Shaping a nanobody against a secreted Streptomyces protein

The target was a secreted protein from Streptomyces, or possibly one domain of it. The site was a short strand and neighboring loops, where acidic side chains lay among small hydrophobic patches.

Target sequence: MRLRRALLTLASALTLALSVSTSAYAEATGNFSYFADDNGVAVQHKLDDPPLNECVDVADDETVYVYKVQNTTDAYADVYENLTCGGTKTTLAPLSDEQPETLHIRSVRFRPTSTS

The starting binder was a 124-residue nanobody: QVQLQESGGGLVQPGGSLRLSCAASGRTIRPKGMGWFRQAPGKGREFVASISWSGGSTDYTDSVKGRFTISRDNAKNTMYLQMNNLKPEDTATYYCARLGITTPSRRESYYLHWGQGTQVTVSS

Predicted complex (target, then binder):
């Protein structure tokens, strides 16, 4: 009877450890927000818990851009002038303020902080 | 700009099948993943299935695994959802959507373009 209670307690602890997903290094935590013109109206968009080290296009094509970007993730956000993470790069620190409207981007890649 | 149009929705009996199509059109269609979402009346929009640009990687919500098959034909710029063994709980408006990345994603916020939706009704 004593061993059975101890085994159940250990199993519960192991279950909690297994519930910690191994995907932690694959995604940032937080959101990345930006504005895009949607049918002539400025609309805010958010990328929740974005993937690390993968280029995300946020503009529909090369004729449009997004603006007022803000990185409130725990990762660096490398934002790019062009689609597919091309052109001029600007790096936004984790938990940084909304950028000026003059910063125009088309894509973003999230890079982990130096703890890797 | 890319435009998406769903077709193939309708009324079907439980256990029946439907095939949805999503035609993409536009001046330049870049290689991106795509997916299907659905929204039942009074509920939020939920992920159904997603497919990579190449078609080699797919993801499905648990309730449709083994019954639904996502596919695509890049020569026709068309994505499909084959829905078999339909159940009343599959009743919803189905939306196709196009990602900003080449790989599958369950996250609604990663989809840049959305279709108008097509109704699927499964009734006994």
């Amino acid at each position: 009877m004593r061993l059975r209670r101890a085994l159940l307690t250990l199993a519960s602890a192991l279950t909690l450890a297994l519930s910690v997903s191994t995907s932690a290094y694959a995604e940032a935590t937080g959101n990345f927000s930006y504005f895009a013109d949607d049918n002539g109206v400025a609309v805010q968009h958010k990328l929740d818990d974005p993937p690390l080290n993968e280029c995300v296009d946020v503009a529909d094509d090369e004729t449009v851009y997004v603006y007022k970007v803000q990185n409130t993730t725990d990762a660096y956000a490398d934002v790019y002038e062009n689609l597919t993470c091309g052109g001029t790069k600007t790096t936004l620190a984790p938990l940084s303020d909304e950028q000026p409207e003059t910063l125009h981007i088309r894509s973003v890649r999230f890079r982990p902080t130096s703890t890797s | 700009q890319v435009q998406l149009q769903e077709s193939g929705g309708g009324l079907v009996q439980p256990g029946g099948s439907l095939r949805l199509s999503c035609a993409a059109s536009g001046r330049t269609i870049r290689p991106k993943g795509m997916g299907w979402f659905r929204q039942a009346p009074g509920k939020g929009r939920e992920f159904v299935a997603s497919i990579s640009w190449s078609g080699g990687s797919t993801d499905y919500t648990d309730s449709v695994k083994g019954r639904f098959t996502i596919s695509r034909d890049n020569a026709k710029n068309t994505m499909y959802l084959q829905m078999n063994n339909l159940k009343p709980e599959d009743t919803a408006t189905y939306y196709c959507a196009r990602l900003g990345i080449t790989t599958p994603s369950r996250r609604e916020s990663y989809y840049l373009h959305w279709g108008q939706g097509t109704q699927v009704t499964v009734s006994s």

Residues were numbered sequentially along each chain, without an antibody numbering scheme. Every structure and outcome here was computed, and none was checked by experiment. Each variant carried two binder mutations and was compared with the reference, the best design up to that point.

The first variant changed Arg107 to Asp and Ser109 to Val in the binder's CDR3 loop. The arginine had formed salt bridges with target Glu27 and Asp49, and the serine a hydrogen bond to the backbone of target Lys46. Computed binding went down, and no reliable pose emerged. Aspartate may have been repelled by those acids, while valine lacked a hydroxyl to offer.

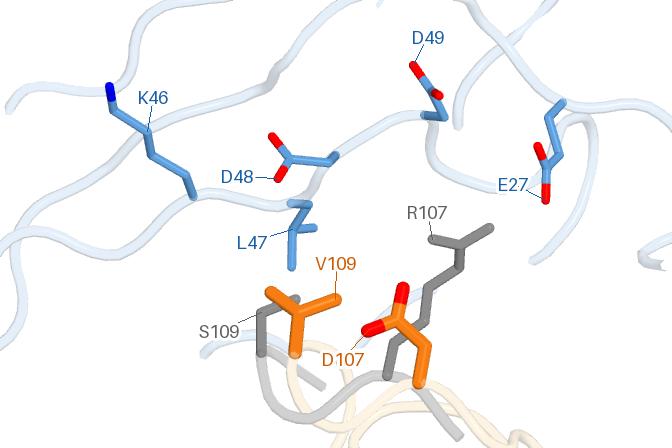
Arg107 to Asp and Ser109 to Val near target Glu27, Lys46 and Asp49, with old side chains gray, new ones orange and target residues blue. Here and below, any dashes link polar atoms that lie close in one sampled model; the text follows the consensus of the predictions, so the two can differ.

Ile101 to Arg came with Tyr110 to Ser. Both original residues had touched target Val56, and the tyrosine also met Leu47, Pro50 and Pro51. The pair was expected to hurt, and the binder's position became uncertain. Losing two hydrophobic side chains from one patch was a plausible cause.

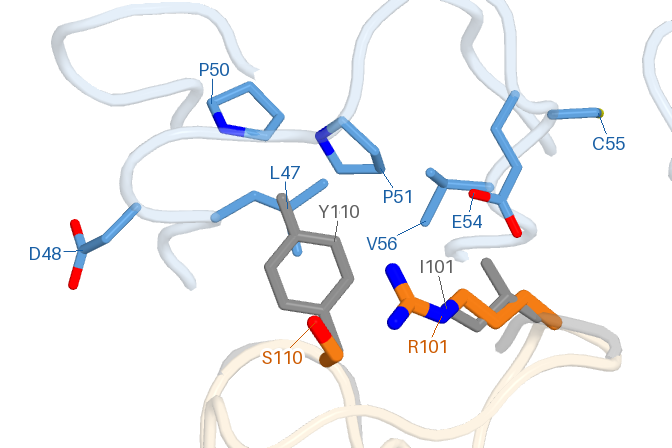
Ile101 to Arg and Tyr110 to Ser, overlaid on the earlier pose, near target Leu47, Pro51 and Val56.

Next were Gly100 to Val and Leu112 to Ser. The glycine had made a backbone-to-backbone hydrogen bond with target Asp57, and the leucine had rested against target Val58. This variant was predicted to bind worse and had no dependable pose. Valine may have crowded the backbone pairing, and serine offered little hydrophobic surface.

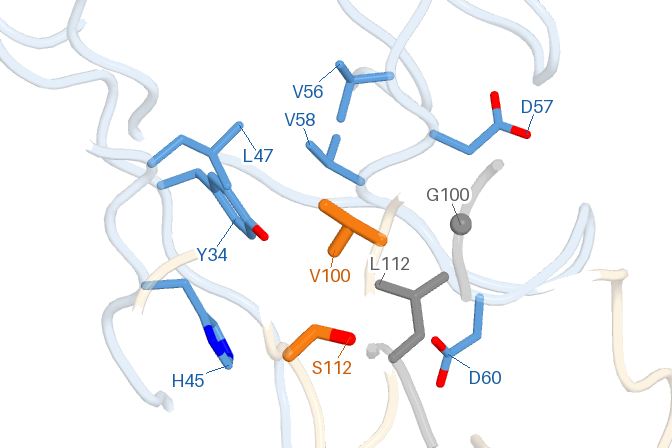
Gly100 to Val and Leu112 to Ser near target Asp57 and Val58.

Thr103 to Ser and Leu112 to Tyr altered a hydrogen-bond partner of target Glu54 and the leucine beside target Val58. Predicted affinity was lower, with the placement unresolved. Serine retained a hydroxyl, so the bulky tyrosine was the likelier suspect, though neither was tested alone.

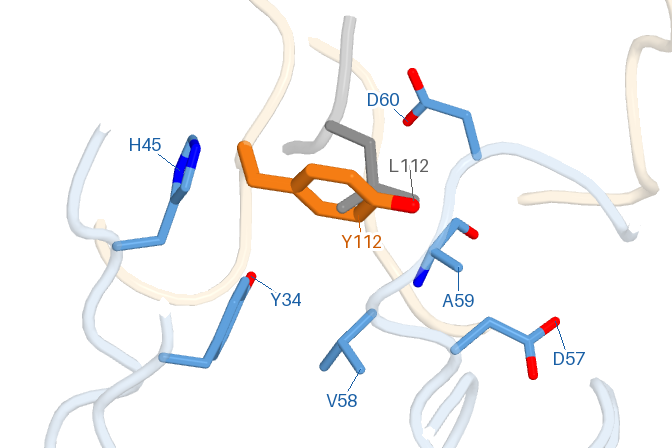
Leu112 to Tyr near target Val58, Ala59 and Asp60.

Arg30 to Lys, in CDR1, replaced a residue touching target Leu83, while Ser109 to Arg replaced the one bonded to the target's Lys46 backbone. The combination was predicted to be harmful and gave no trustworthy complex. A long, positive side chain may have fitted poorly beside that lysine.

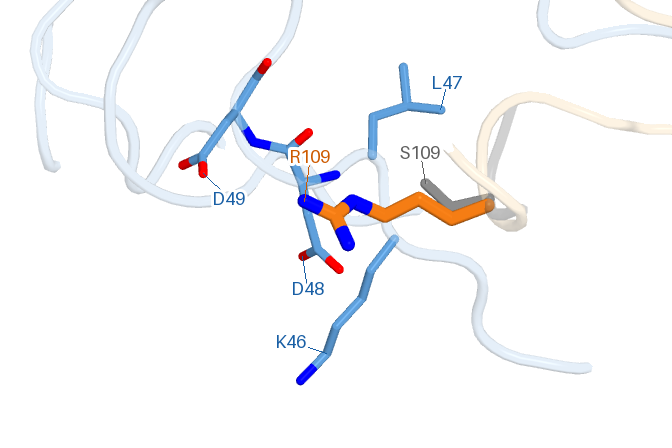
Ser109 to Arg, overlaid on the earlier pose, near target Lys46 and Asp48.

Gly100 to Trp and His113 to Tyr changed residues that had hydrogen-bonded to target Asp57 and Asp60, respectively. Computed binding went down, leaving the arrangement in doubt. Tryptophan perhaps needed more room than the close approach of the two backbones allowed.

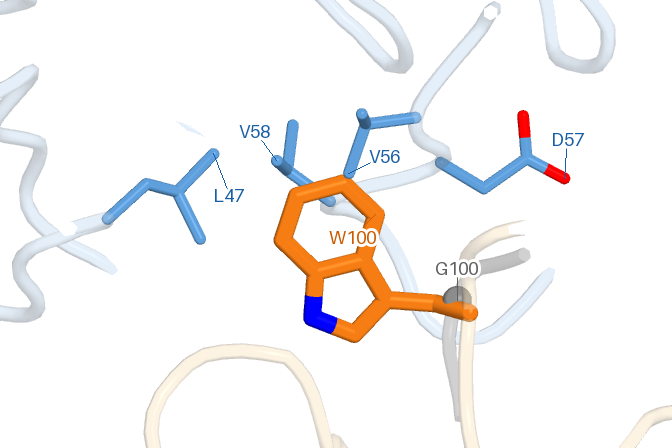
Gly100 to Trp, overlaid on the earlier pose, near target Val56 and Asp57.

Ile101 to Leu and Tyr110 to Phe revisited the two residues touching target Val56. These mutations were predicted to be harmless, with about the same binding, and the reference stayed. Leu101 still met Val56, Phe110 contacted target Leu47, Asp49, Pro50 and Pro51, and binder Ser109 gained a hydrogen bond to the target's Asp48 backbone. The tyrosine hydroxyl seemed dispensable.

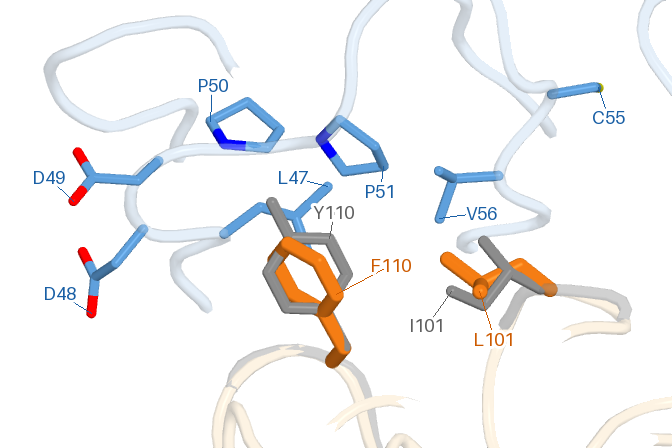
Ile101 to Leu and Tyr110 to Phe near target Leu47, Pro51 and Val56, with the old binder overlaid on the new pose.

Arg107 to Met and Tyr110 to Ala removed the charge paired with target Glu27 and Asp49 and the ring against target Leu47 and the prolines. The variant was predicted to bind worse, and no convincing pose was found. Alanine may have left too little to hold that patch.

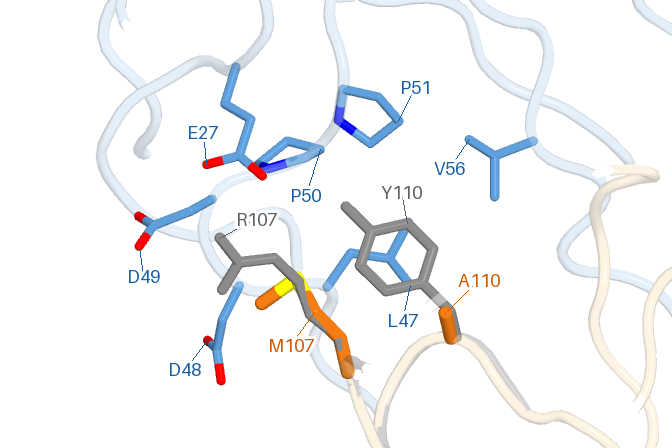
Arg107 to Met and Tyr110 to Ala, overlaid on the earlier pose, near target Glu27, Leu47 and Asp49.

Ile101 to Phe was paired with Arg107 to Ser. The isoleucine had touched only target Val56, and the arginine had bridged to target Glu27 and Asp49. Predicted affinity was higher, and this became the reference. Phe101 reached target Pro51 and Glu54 as well as Val56, while Ser107 had no steady partner. Binder Thr103 gained contact with target Tyr25, and binder His113 lost its hydrogen bond to target Asp60. The ring's broader coverage probably helped, and the arginine's salt bridges were apparently not essential.

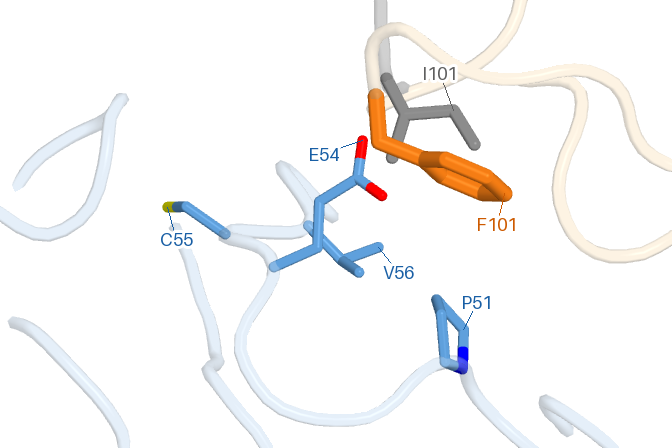
Ile101 to Phe near target Pro51, Glu54 and Val56.

Gly100 to Tyr and Thr103 to Val followed. The glycine had paired with the target's Asp57 backbone, and the threonine had touched target Tyr25 and bonded to Glu54. Computed binding went down sharply, with no settled pose. Crowding at position 100 and the missing hydroxyl at 103 could both have contributed.

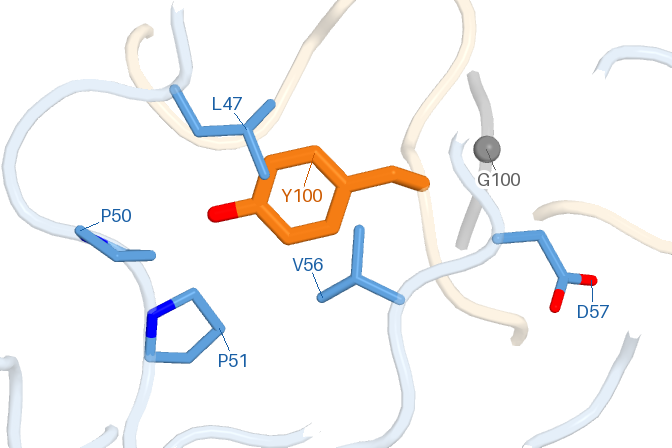
Gly100 to Tyr near target Val56 and Asp57.

Phe101 to Val and Leu112 to Ile changed the ring over target Pro51, Glu54 and Val56 and the leucine against target Asp57 and Val58. They were expected to hurt badly, and the binder could not be placed reliably. Both replacements branch close to the backbone and may have lacked the necessary reach.

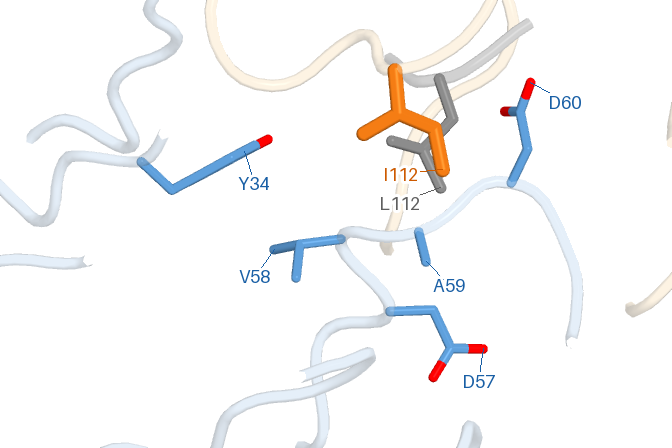
Leu112 to Ile near target Asp57 and Val58.

Lys32 to Asn, in CDR1, came with Tyr110 to Asn. The lysine had formed a salt bridge with target Asp57, while the tyrosine had covered target Leu47, Pro50, Pro51 and Val56 and bonded to the Asp48 backbone. This variant was predicted to bind far better and became the reference. Asn110 kept only the Leu47 contact and the Asp48 bond, and Asn32 made no lasting contact. Binder Arg30 took over the Asp57 salt bridge and touched target Thr84, while binder Thr103 lost its bond to target Glu54. The loops may have settled more comfortably, but the contacts did not fully explain so large a gain.

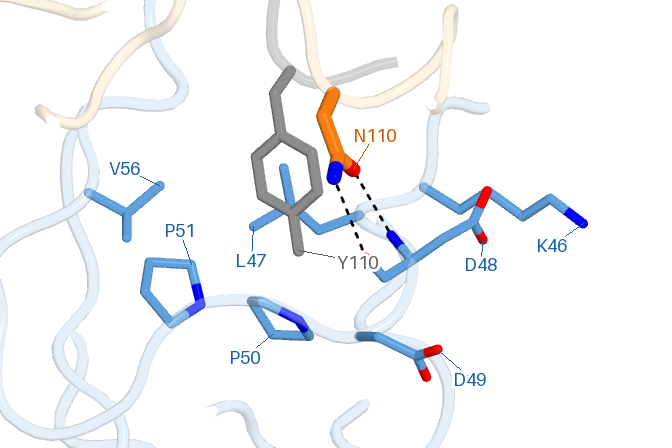
Tyr110 to Asn near target Leu47, Asp48, Pro50 and Pro51.

Gly100 to Phe and Asn110 to Tyr replaced the residues bonded to the backbones of target Asp57 and Asp48. Predicted affinity was much lower, and the pose was uncertain. Tyrosine had been accommodated at 110 before, which cast suspicion on the ring at 100, although both could have mattered.

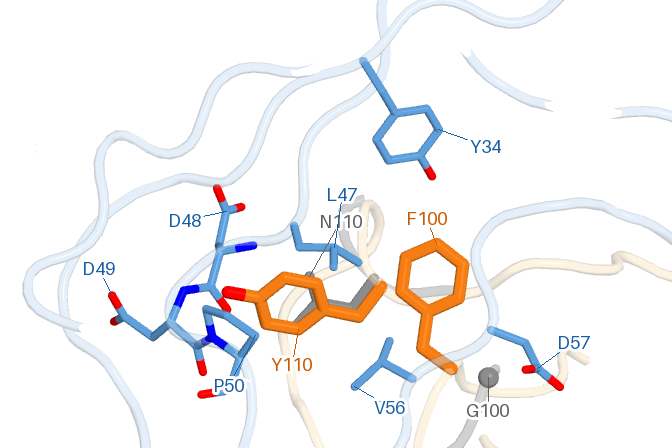
Gly100 to Phe and Asn110 to Tyr, overlaid on the earlier pose, near target Leu47, Asp48 and Asp57.

Phe101 to Ile was combined with Ser109 to Ala. The ring had covered target Pro51, Glu54 and Val56, and the serine by now bonded to both target Lys46 and Asp48. The pair was predicted to be very harmful and yielded no credible pose. Less hydrophobic coverage and a lost hydroxyl were the likely costs.

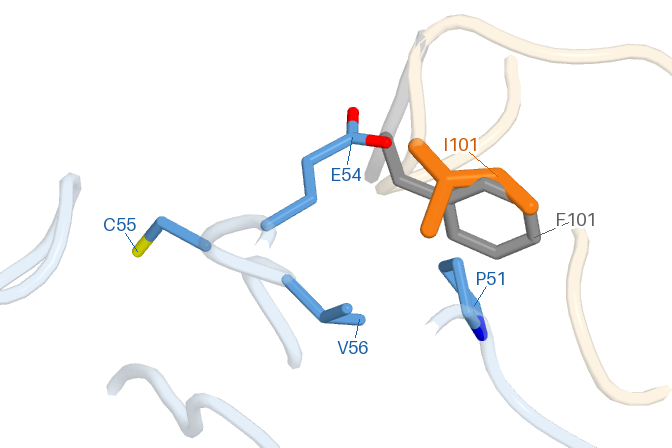
Phe101 to Ile, overlaid on the earlier pose, near target Pro51, Glu54 and Val56.

Trp53 to Gly and Ser57 to Gly lay in the binder's CDR2, where neither residue had steadily touched the target. Computed binding went up, and the variant became the reference. Gly57 only grazed target Tyr25, Gly53 remained out of contact, and binder Arg30 lost some contact with target Asp57 while keeping the salt bridge. These contacts did not explain the gain, though less bulk beside CDR3 might have.

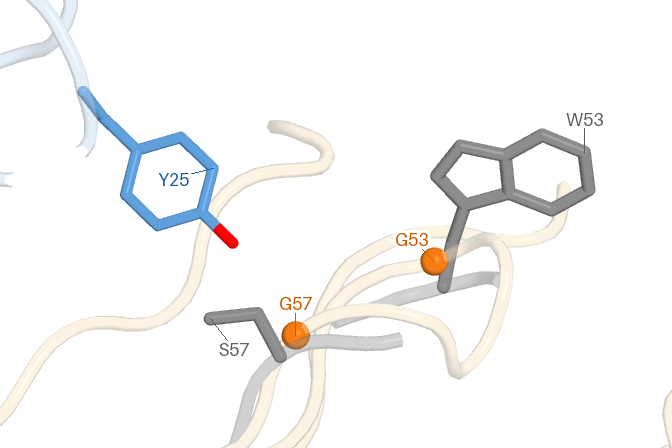
Trp53 to Gly and Ser57 to Gly, shown with target Tyr25.

Thr103 to Ile and Asn110 to Lys changed the threonine against target Tyr25 and the asparagine at target Leu47 and Asp48. The variant was predicted to bind far worse, without a clear pose. Despite the nearby acids, lysine may have been a poor substitute for a short amide bonded to backbone.

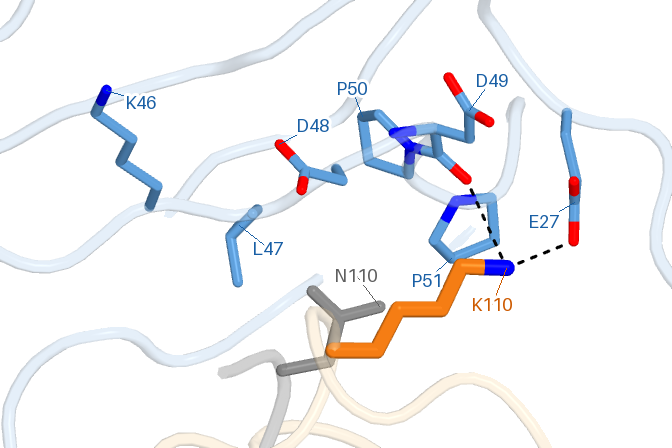
Asn110 to Lys near target Leu47, Asp48 and Asp49.

Gly100 to Pro and Thr102 to Val altered the backbone partner of target Asp57 and a threonine that held target Glu54 through both backbone and side chain. The mutations were expected to hurt greatly. Pro100 kept the Asp57 bond and touched target Val56, while Val102 kept its backbone bond to Glu54 but lost the side-chain one. Contacts with target Lys46, Asp61 and Thr84 also thinned. The missing hydroxyl or a stiffer loop could have been responsible.

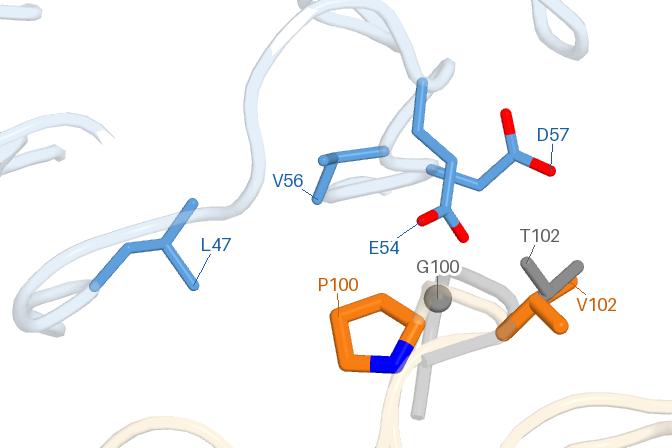
Gly100 to Pro and Thr102 to Val near target Glu54, Val56 and Asp57.

Phe101 to Tyr and His113 to Lys changed the ring over target Pro51, Glu54 and Val56 and a histidine bonded to the target's Asp60 backbone. Computed binding stayed about level, so the reference was kept. Tyr101 met the same three residues, Lys113 merely brushed Asp60, and binder Leu112 lost contact with target Asp57. Either ring seemed adequate, and the histidine's bond appeared to matter little.

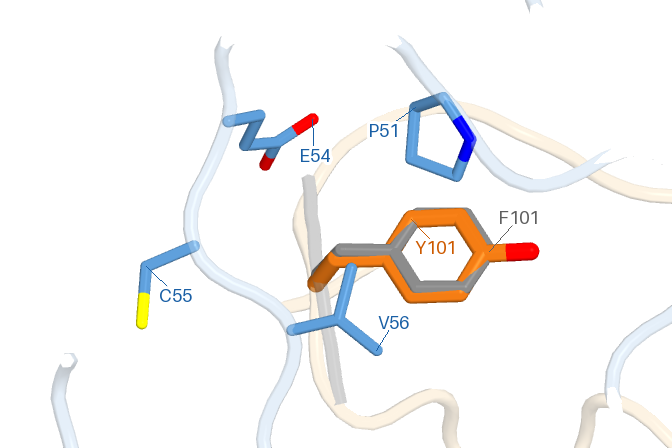
Phe101 to Tyr near target Pro51, Glu54 and Val56.

Phe101 to Leu and Ser109 to Tyr replaced that same ring and the serine bonded to target Lys46 and Asp48. Predicted affinity was far lower, and no reliable complex formed. Leucine had stood in for isoleucine earlier but perhaps could not match phenylalanine, and tyrosine may have been too large for the serine's place.

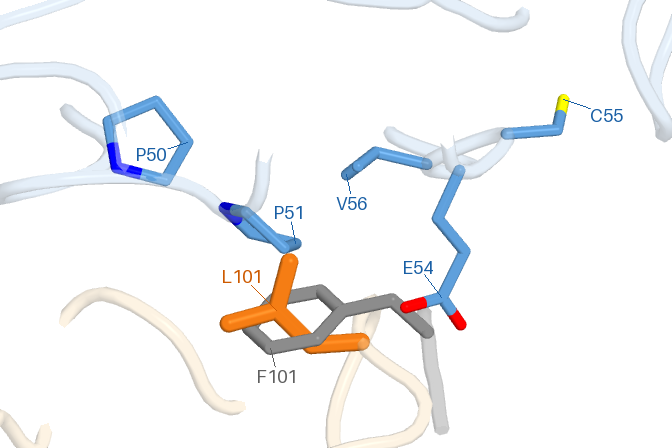
Phe101 to Leu, overlaid on the earlier pose, near target Pro51, Glu54 and Val56.

The best design overall carried Lys32 to Asn, Trp53 to Gly, Ser57 to Gly, Ile101 to Phe, Arg107 to Ser and Tyr110 to Asn. It was predicted to bind far better than the starting nanobody, with a confidently modelled interface.

Final sequence: QVQLQESGGGLVQPGGSLRLSCAASGRTIRPNGMGWFRQAPGKGREFVASISGSGGGTDYTDSVKGRFTISRDNAKNTMYLQMNNLKPEDTATYYCARLGFTTPSRSESNYLHWGQGTQVTVSS

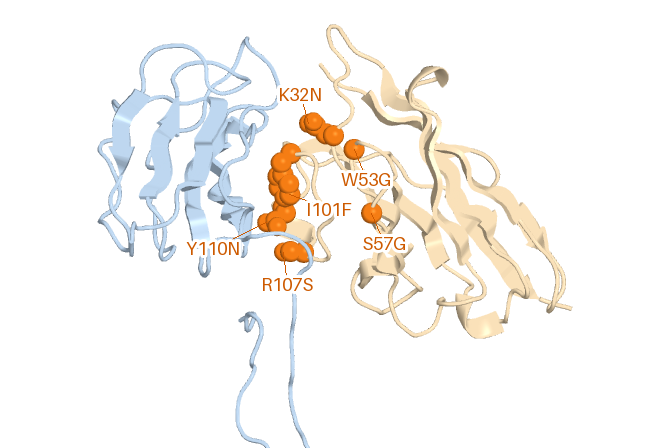
The whole final complex, with the target pale blue, the binder pale orange and side chains that differ from the start as orange spheres.

Because mutations came in pairs, the lessons for single positions remained inferences. The predictions favored a CDR3 with glycine at 100 pairing with the target's Asp57 backbone, an aromatic ring at 101 over target Pro51 and Val56, and leucine at 112 against target Val58. They also favored small polar residues, with Thr102 at target Glu54, Thr103 at target Tyr25, and Ser107, Ser109 and Asn110 along the target's Lys46 to Asp48 strand. At the edge, binder Arg27 and Arg30 paired with target Glu62 and Asp57, and a trimmed CDR2 was preferred.

The predictions argued against any side chain at binder position 100, a return to aliphatic residues at 101, and replacing Thr102, Thr103, Ser109 or Leu112. Although the site was acidic, no variant that added positive charge improved computed binding. The favored design instead relied on a close backbone fit, short hydrogen-bonding side chains and one well-placed ring.